# Designing a nanobody against a Citrobacter DUF943 protein

The target is a DUF943 family protein from Citrobacter, or possibly one domain of it.

Target sequence: MRKYALFISSLFLLSPLAFYGWFVLTSGEHHYKRDDIFSYWLYTPDTLKIIPLISEDIDYNYDYDLDEQRTLVIITWHHVKDVAEKKTVLRDFLQQLGSSIKYDCLWIYHDPNDFSSNYHRYCVYQKSDILELEFVERVK

The binder is a nanobody of 113 residues.

Starting design: DVQLQASGGGSVQAGGSLRLSCVASQNVDSFRYTGWYRQVPGSQRERVALIHRDNIFYAGSVEGRFTISRDNAKNSIYLQMNNLKPEDSAVYYCRAYRGGSYWGQGTQVTVSS

This is the structural model for those sequences.
């Protein structure tokens, strides 16, 4: 058997495993911290990687809803000092991403004239000394 | 562990109204989102209405006619369906989501011409 035929056959046998591995990594719910470099880069949308520091007590939740085919990413800051000021920092960050924030949420449609198109949504939520930024991506 | 019980379906003439109810075995405000879906045999299940935190979303085909609401004291989610049309006939399912989906058993809605 030619040397390249063995190599090519090995590549074909590995492709289903690579696809399955990728599916497992990108499905379901994953909790992570910023110092988990692999999870941070894999699951965190690029727009959320440039967020200003809100507090040092931060965690991330990635969730892919198979039934809705939607990606959900939540950043949670705990023990936020001066929550009202820090919430304003987050709102200002959202205004850099888009022109219209309503009810502490920013909507970005793929086609701004077709509200049924794919979209990204960013929302800021406050509960006591906790702030959350929720990202939703709909592809459908 | 989380159980959803849907009820309120039935038969109604076109232009009529029905109110669907879904009772959860746990506090409904503990879920990331809740909603109503419907399915016609042979078709994929479609979203009708969704509550996500304080935001409400409707399918375009039901907007203005259907109203979703939540009563946290009764652990219930409701779907008020007004001005029903024959194309609204389907099995309606309530759904709660928290790291995975919990589905009700469904309730049949039939709208006659």
């Amino acid at each position: 058997m030619r040397k390249y035929a063995l190599f090519i056959s090995s590549l074909f046998l590995l492709s289903p495993l690579a696809f399955y591995g990728w599916f497992v990594l990108t499905s379901g719910e994953h909790h992570y911290k910023r110092d988990d470099i692999f999870s941070y880069w894999l699951y965190t949308p690029d727009t959320l990687k440039i967020i200003p520091l809100i507090s040092e007590d931060i965690d991330y939740n990635y969730d892919y809803d198979l039934d809705e085919q939607r990606t959900l990413v939540i950043i949670t800051w705990h023990h936020v000092k001066d929550v009202a000021e820090k919430k304003t920092v987050l709102r200002d960050f959202l205004q850099q991403l888009g022109s219209s924030i309503k009810y502490d949420c920013l909507w970005i449609y793929h086609d701004p004239n077709d509200f049924s198109s794919n979209y990204h949504r960013y929302c800021v939520y406050q509960k006591s000394d906790i702030l959350e930024l929720e990202f939703v991506e709909r592809v459908k | 562990d989380v159980q959803l019980q849907a009820s309120g379906g039935g038969s109604v003439q076109a232009g009529g109204s029905l109110r669907l109810s879904c009772v959860a075995s746990q506090n409904v405000d503990s879920f990331r989102y809740t909603g109503w879906y419907r399915q016609v045999p042979g078709s994929q299940r479609e979203r009708v209405a969704l509550i996500h935190r304080d935001n409400i979303f409707y399918a375009g085909s039901v907007e203005g006619r259907f109203t979703i609401s939540r009563d946290n004291a009764k652990n219930s989610i409701y779907l008020q369906m007004n001005n029903l049309k024959p194309e609204d006939s389907a099995v309606y399912y309530c759904r709660a989501y928290r790291g995975g989906s919990y589905w009700g058993q469904g309730t049949q809605v039939t709208v006659s011409s």

The site lies mostly on the target's strands, with an adjoining loop. It mixes acids such as D63, D65, E68 and E134 with the basic R70 and R121 and the hydrophobic L72, I74 and V136. Numbering runs sequentially along each chain, without an antibody scheme.

Nothing here is measured: structures and binding outcomes are all computational predictions. Each trial is compared with the template, the best design so far.

## Trial 1: R95H

Is R95H predicted to be favourable or unfavourable for binding?

Result: Unfavourable. In the template, R95 of the binder's CDR3 forms salt bridges with target D65, D67 and E68. Histidine is shorter and mostly uncharged, so it probably cannot serve this acidic cluster. The variant has no reliable pose from which to read new contacts.

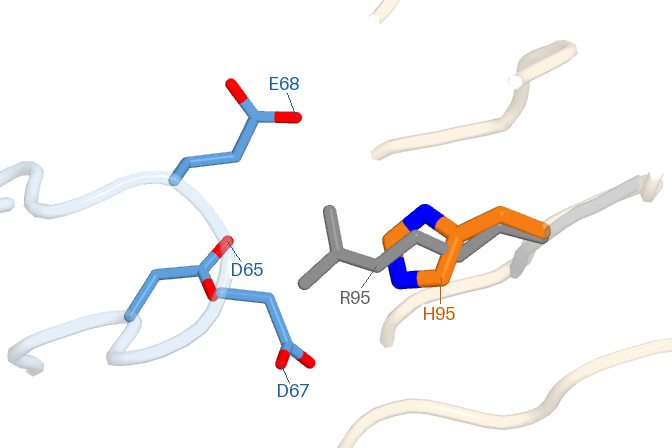
R95H overlaid on the template's pose near target D65, D67 and E68, with the old side chain gray, the new one orange and target residues blue. These views use one predicted model apiece and draw its polar contacts as dashes; the discussion ignores those that don't recur across predictions.

## Trial 2: N55Y+R95V

Which label suits N55Y+R95V: beneficial, detrimental or neutral?

Result: Detrimental, by prediction. Binder N55, in CDR2, only grazes target C105, C123 and Y125, while R95 holds three acids. Valine cannot make those salt bridges, a plausible cause, but the pose is uncertain and the added tyrosine may also matter.

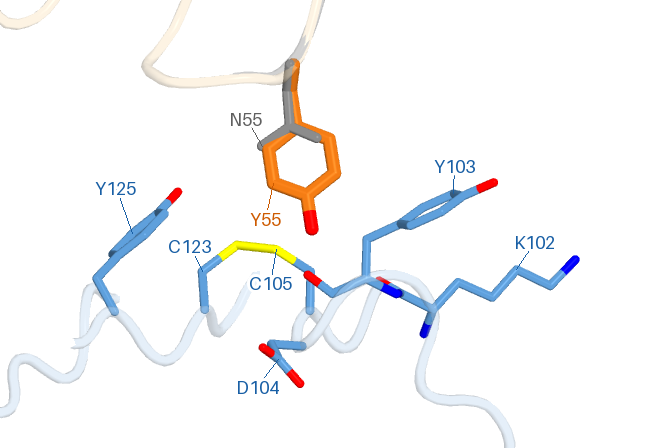
N55Y overlaid on the template's pose near target C105, C123 and Y125.

## Trial 3: Y33H+S101N

Tighter or looser binding after Y33H+S101N?

Result: Looser, in the model. Binder Y33, in CDR1, hydrogen-bonds to target D65, and S101, in CDR3, to target D67. Both replacements are polar but differ in reach, so they may miss these partners. No dependable pose emerges to check this.

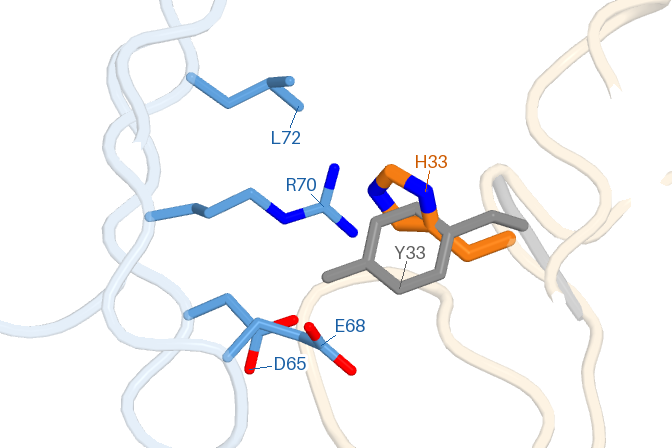
Y33H overlaid on the template's pose near target D65, E68, R70 and L72.

## Trial 4: L50F+Y97I

Carrying L50F+Y97I, how would the binder fare against the template?

Result: It is predicted to do worse. Binder L50, in CDR2, just brushes target R70. Binder Y97, in CDR3, hydrogen-bonds to target D63 and lies against D63 and D65. Isoleucine lacks its ring and hydroxyl, while phenylalanine adds bulk near a charged residue. With the pose unresolved, either could be responsible.

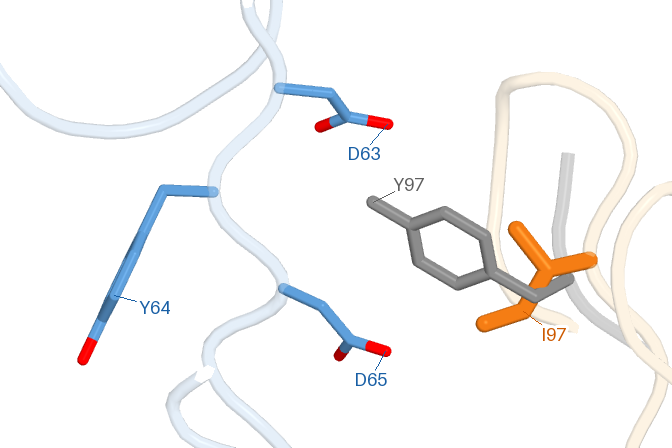
Y97I overlaid on the template's pose near target D63, Y64 and D65.

## Trial 5: Y33N+Y97V

Should we expect Y33N+Y97V to boost binding?

Result: No, expect a decline. The two binder tyrosines hydrogen-bond to target D65 and D63, respectively. Their smaller replacements probably leave this acidic stretch poorly covered, though the model cannot place the variant reliably.

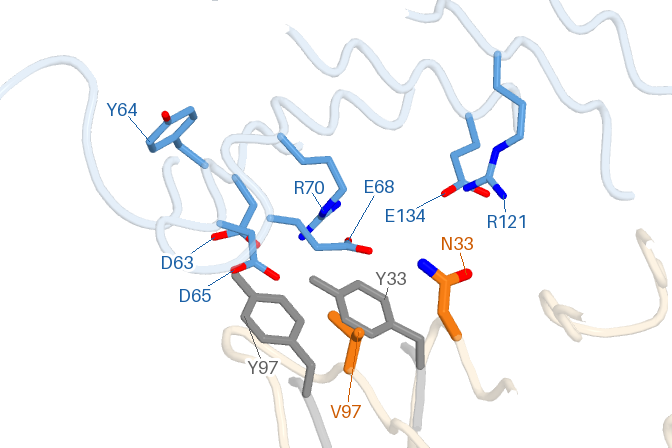
Y33N+Y97V with target D63, Y64, D65 and R70.

## Trial 6: H52E+F57A

Is H52E+F57A harmful or helpful to the complex?

Result: Helpful, as computed. In the binder's CDR2, H52 hydrogen-bonds to target R121 and E134. E52 instead forms salt bridges with target R70 and R121, although it sits near the like-charged E134. Binder F57 rests on target W107 and R121, whereas A57 makes no lasting contact.

The new charge pairs may outweigh the lost packing, but neither edit is tested alone. Both enter the template.

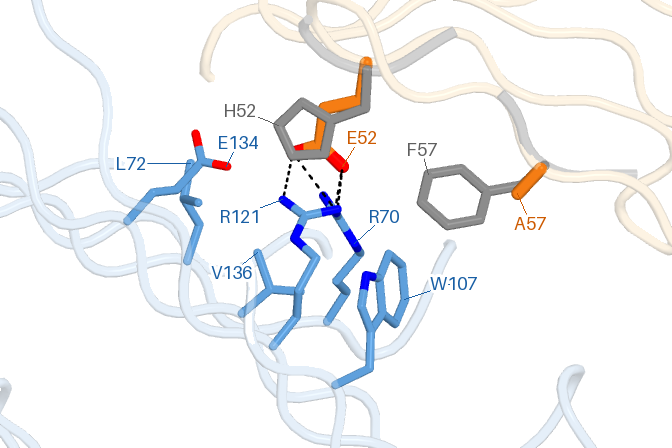
H52E+F57A with target R70, W107, R121 and E134.

## Trial 7: R53Y+R95K

Does R53Y+R95K look favourable or unfavourable for binding?

Result: Unfavourable, the prediction says. Binder R53, in CDR2, lies against target Y125 and forms salt bridges with E132 and E134; tyrosine removes its charge. Lysine keeps the charge at binder position 95, but may span three acids less well than arginine's broad tip. Both explanations are tentative without a trustworthy pose.

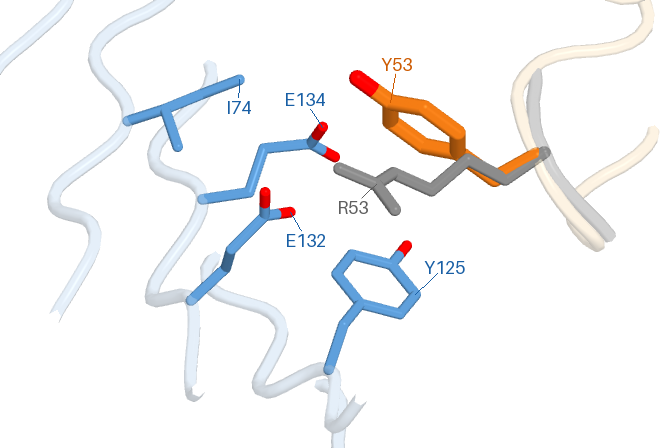
R53Y overlaid on the template's pose near target Y125, E132 and E134.

## Trial 8: R53Y+Y97S

Would you call R53Y+Y97S beneficial, detrimental or neutral?

Result: Strongly detrimental, by prediction. Binder R53's salt bridges are again given up. So is the ring of binder Y97, a residue that now also hydrogen-bonds to the backbone of target Y64. Serine has a hydroxyl but little reach. Weakening two separate patches may explain why no convincing pose appears.

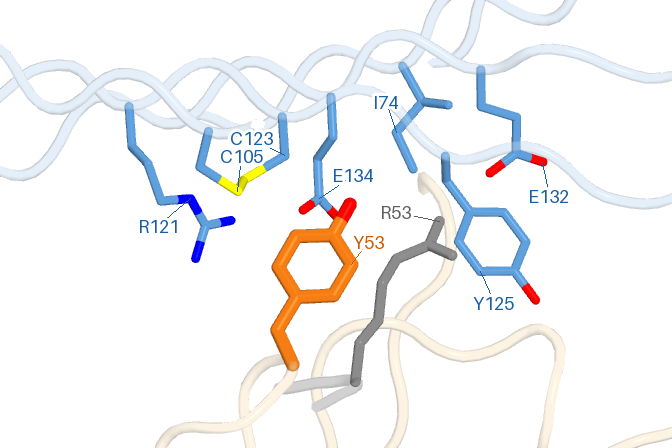
R53Y with target Y125, E132 and E134.

## Trial 9: Y33R+Y97F

Will binding be tighter or looser with Y33R+Y97F?

Result: Much looser, in the model. Binder Y33 touches and hydrogen-bonds to target D65. Arginine might seem to suit that acid, but target R70 is nearby and could repel it. At binder position 97, phenylalanine keeps the ring but has no hydroxyl for target D63. The pose is too uncertain to separate these effects.

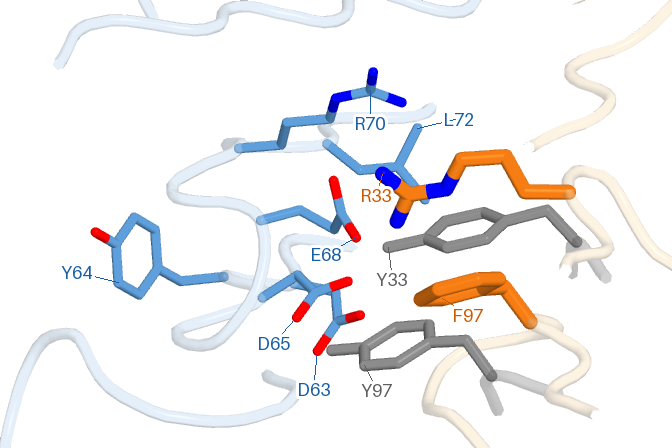
Y33R+Y97F with target D63, D65 and R70.

## Trial 10: L50E

How would a binder with L50E compare with the template?

Result: It is predicted to do far better. Binder L50 has no steady partner, whereas E50 forms a salt bridge with target R70. That pairing probably drives the gain, despite the nearby negative charge of target E68.

Other contacts move too. Binder R32 trades salt bridges with target E29 and D63 for one with E134, coming near the like-charged R121, and binder Y33 loses its hydrogen bond to target D65. L50E joins the template.

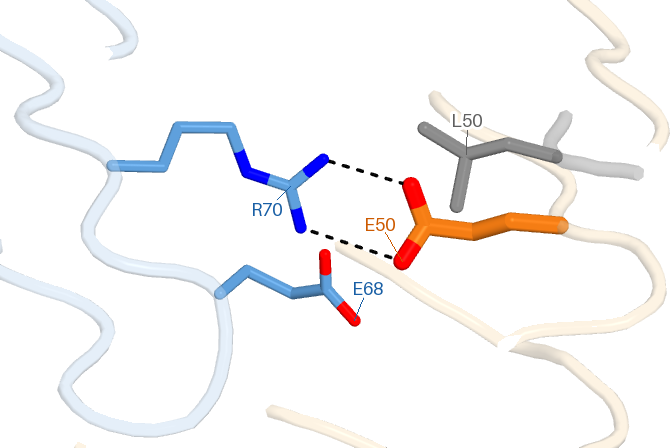
L50E with target E68 and R70.

## Trial 11: Y33F+A59G

Is Y33F+A59G likely to boost binding?

Result: No, a decline is expected. Binder Y33 now rests on target D65 and R70 and hydrogen-bonds to R70. F33 contacts target R70 and L72 without that bond. In CDR2, binder A59 has no steady contact, and G59 only skims target F115.

Elsewhere, binder Y37 and R47 lose their bonds to target E68, and R53 its salt bridge to target E134. These losses may outweigh a few new contacts.

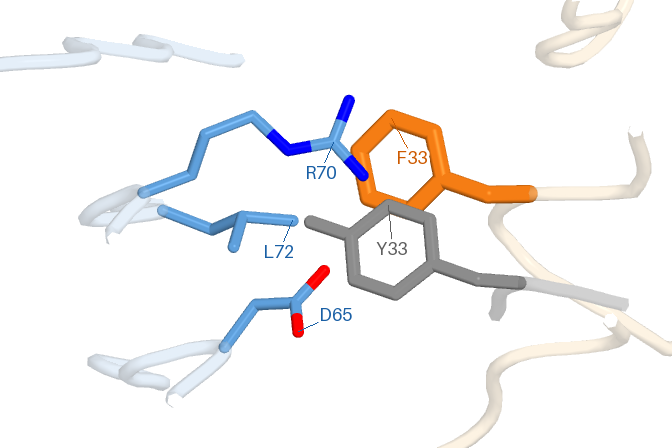
Y33F with target D65, R70 and L72.

## Trial 12: Y33R+R53Y

Does Y33R+R53Y help or harm the complex?

Result: It is predicted to harm it greatly. The pair puts a positive charge where binder Y33 meets target R70, and removes one facing target E132 and E134. Both changes plausibly spoil the charge match, though there is no credible pose to inspect.

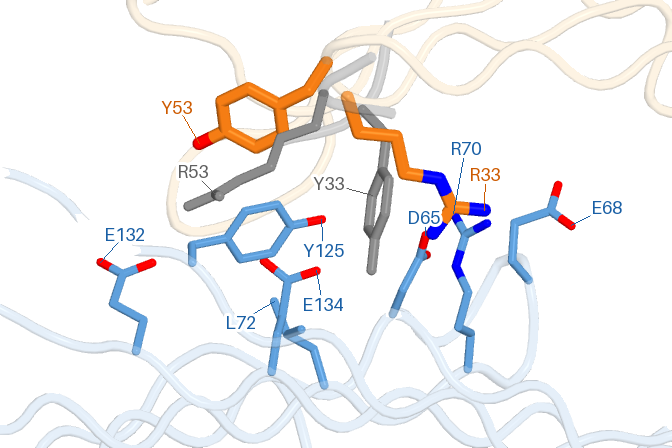
Y33R+R53Y overlaid on the template's pose near target D65, R70, E132 and E134.

## Trial 13: R53Y

Is R53Y alone favourable or unfavourable for binding?

Result: Unfavourable, as computed. Binder Y53 makes only glancing contact with target E134, where arginine has two salt bridges and packs against target Y125. This isolates a cost at position 53, probably because the acidic pair prefers a cation.

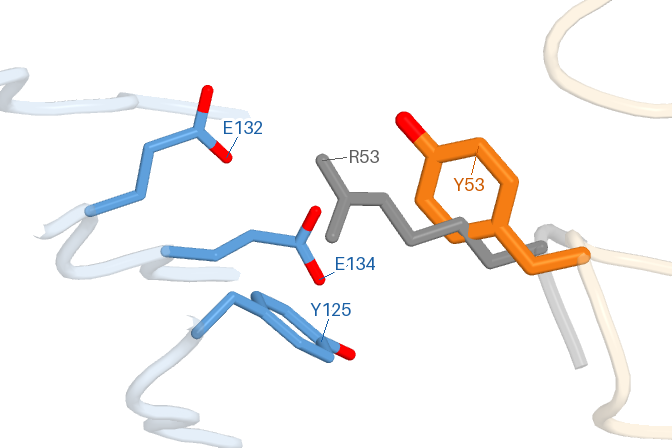
R53Y with target Y125, E132 and E134.

## Trial 14: Y33F+S101G

Is Y33F+S101G best labelled beneficial, detrimental or neutral?

Result: Detrimental, in the prediction. Binder F33 still lies against target R70 but cannot hydrogen-bond to it, and G101 gives up serine's bond to target D67. The pose shifts, and binder N55 gains a hydrogen bond to target Y125. Removing two hydroxyls with little added packing may explain the decline.

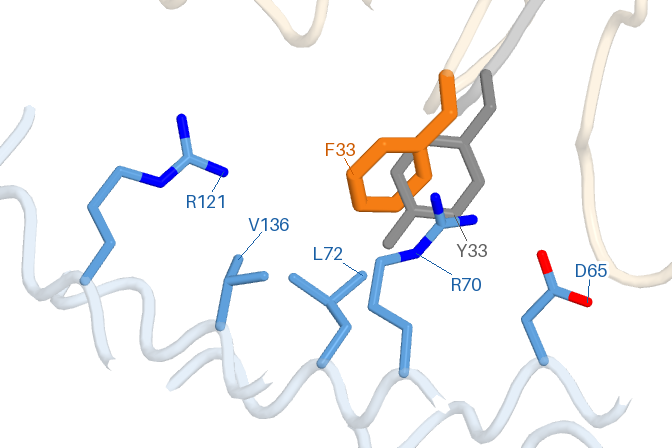
Y33F with target D65, R70 and L72.

## Trial 15: R32Y+Y33W

Tighter or looser after R32Y+Y33W?

Result: Much tighter, by prediction. In CDR1, binder R32 touches target L72 and pairs with E134, but sits near the positive R121. Y32 instead hydrogen-bonds to target E29 and N61 and packs against D63, L72 and I74. Binder W33 gives up tyrosine's hydrogen bond while covering target R70, L72 and V136.

In CDR3, binder R98 gains a salt bridge with target E29, and the G99 backbone a hydrogen bond to target D63. Better coverage of the hydrophobic patch and relief of repulsion probably help, though the credit belongs to the pair. Both edits are carried forward.

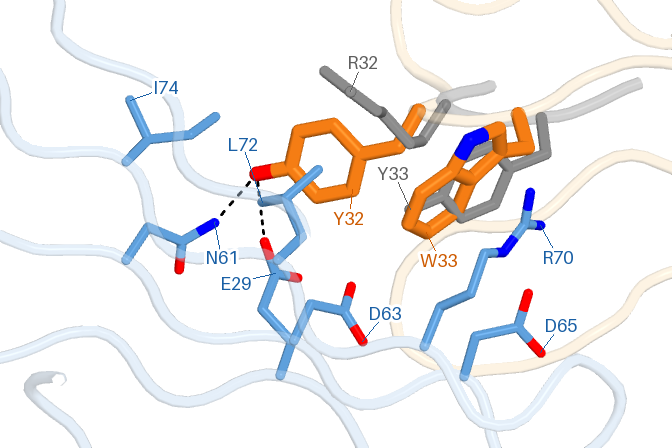
R32Y+Y33W with target E29, N61, D63, R70, L72 and I74.

## Trial 16: R53Y

With R53Y, how would the binder fare against this new template?

Result: Likely worse, says the model. Binder Y53 now packs against target Y125 and hydrogen-bonds to E132. Even so, these contacts appear not to replace arginine's salt bridges with target E132 and E134.

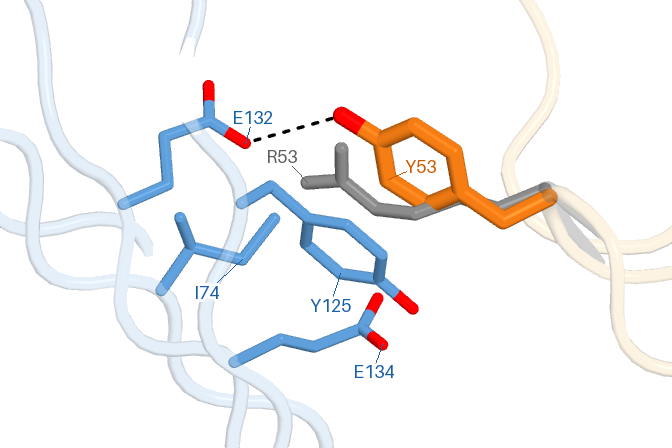
R53Y with target I74, Y125, E132 and E134.

## Trial 17: Y32F+N55K

Should we expect a boost from Y32F+N55K?

Result: No, expect about the same binding. Binder F32 loses the hydrogen bonds to target E29 and N61 but keeps the packing on D63, L72 and I74. Binder K55, like asparagine, hydrogen-bonds to target Y125, and also touches R121. Binder W33 loses contact with target V136.

The ring may matter more than the hydroxyl at position 32, or the edits may offset each other. The template stays unchanged.

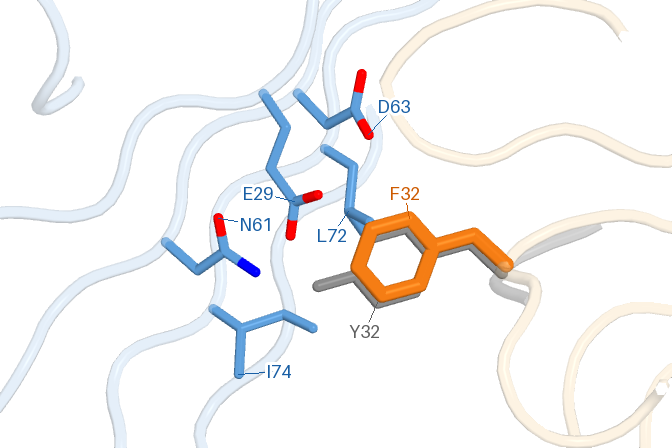
Y32F with target E29, N61, D63, L72 and I74.

## Trial 18: E52D+S101D

Is E52D+S101D helpful or harmful to the complex?

Result: Very harmful, as modelled. Binder D52 keeps glutamate's salt bridge with target R121 and its proximity to E134. Binder D101, however, replaces a hydrogen bond to target D67 with a negative charge beside D65 and D67. Binder R95 also loses its salt bridge to target D67, and R53 its packing on target E134. Repulsion at position 101 is the likelier cause, though it is not isolated.

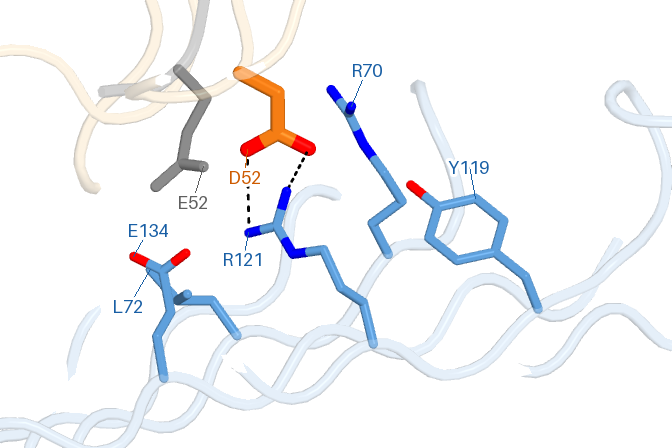
E52D with target R70, R121 and E134.

## What this target wants

The best design comes from trial 15 and carries R32Y+Y33W+L50E+H52E+F57A. It is predicted to bind far better than the starting design, with a confidently modelled interface.

Final design: DVQLQASGGGSVQAGGSLRLSCVASQNVDSFYWTGWYRQVPGSQRERVAEIERDNIAYAGSVEGRFTISRDNAKNSIYLQMNNLKPEDSAVYYCRAYRGGSYWGQGTQVTVSS

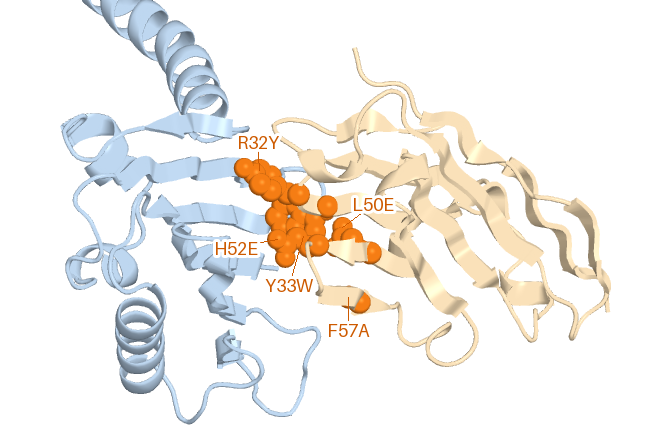
The whole final complex, with the target pale blue, the binder pale orange and side chains that differ from the start as orange spheres.

The predictions favour large aromatics at binder positions 32 and 33, over target L72, I74 and V136. They also favour charges matched to each patch: binder E50 and E52 face target R70 and R121, while binder R53 faces target E132 and E134, and binder R95 faces target D65 and D67.

The best design also keeps binder Y97 along target D63 to D65, and a small, neutral hydrogen-bond donor, S101, beside target D67. Binder R98 pairs with target E29, and framework Y37 and R47 hold target E68, though these three are never varied.

The clearest changes to avoid are R53Y and R95H, each predicted to weaken binding on its own. Evidence from paired edits also argues against replacing binder Y97, placing a small residue or arginine at position 33, or putting an acid at position 101.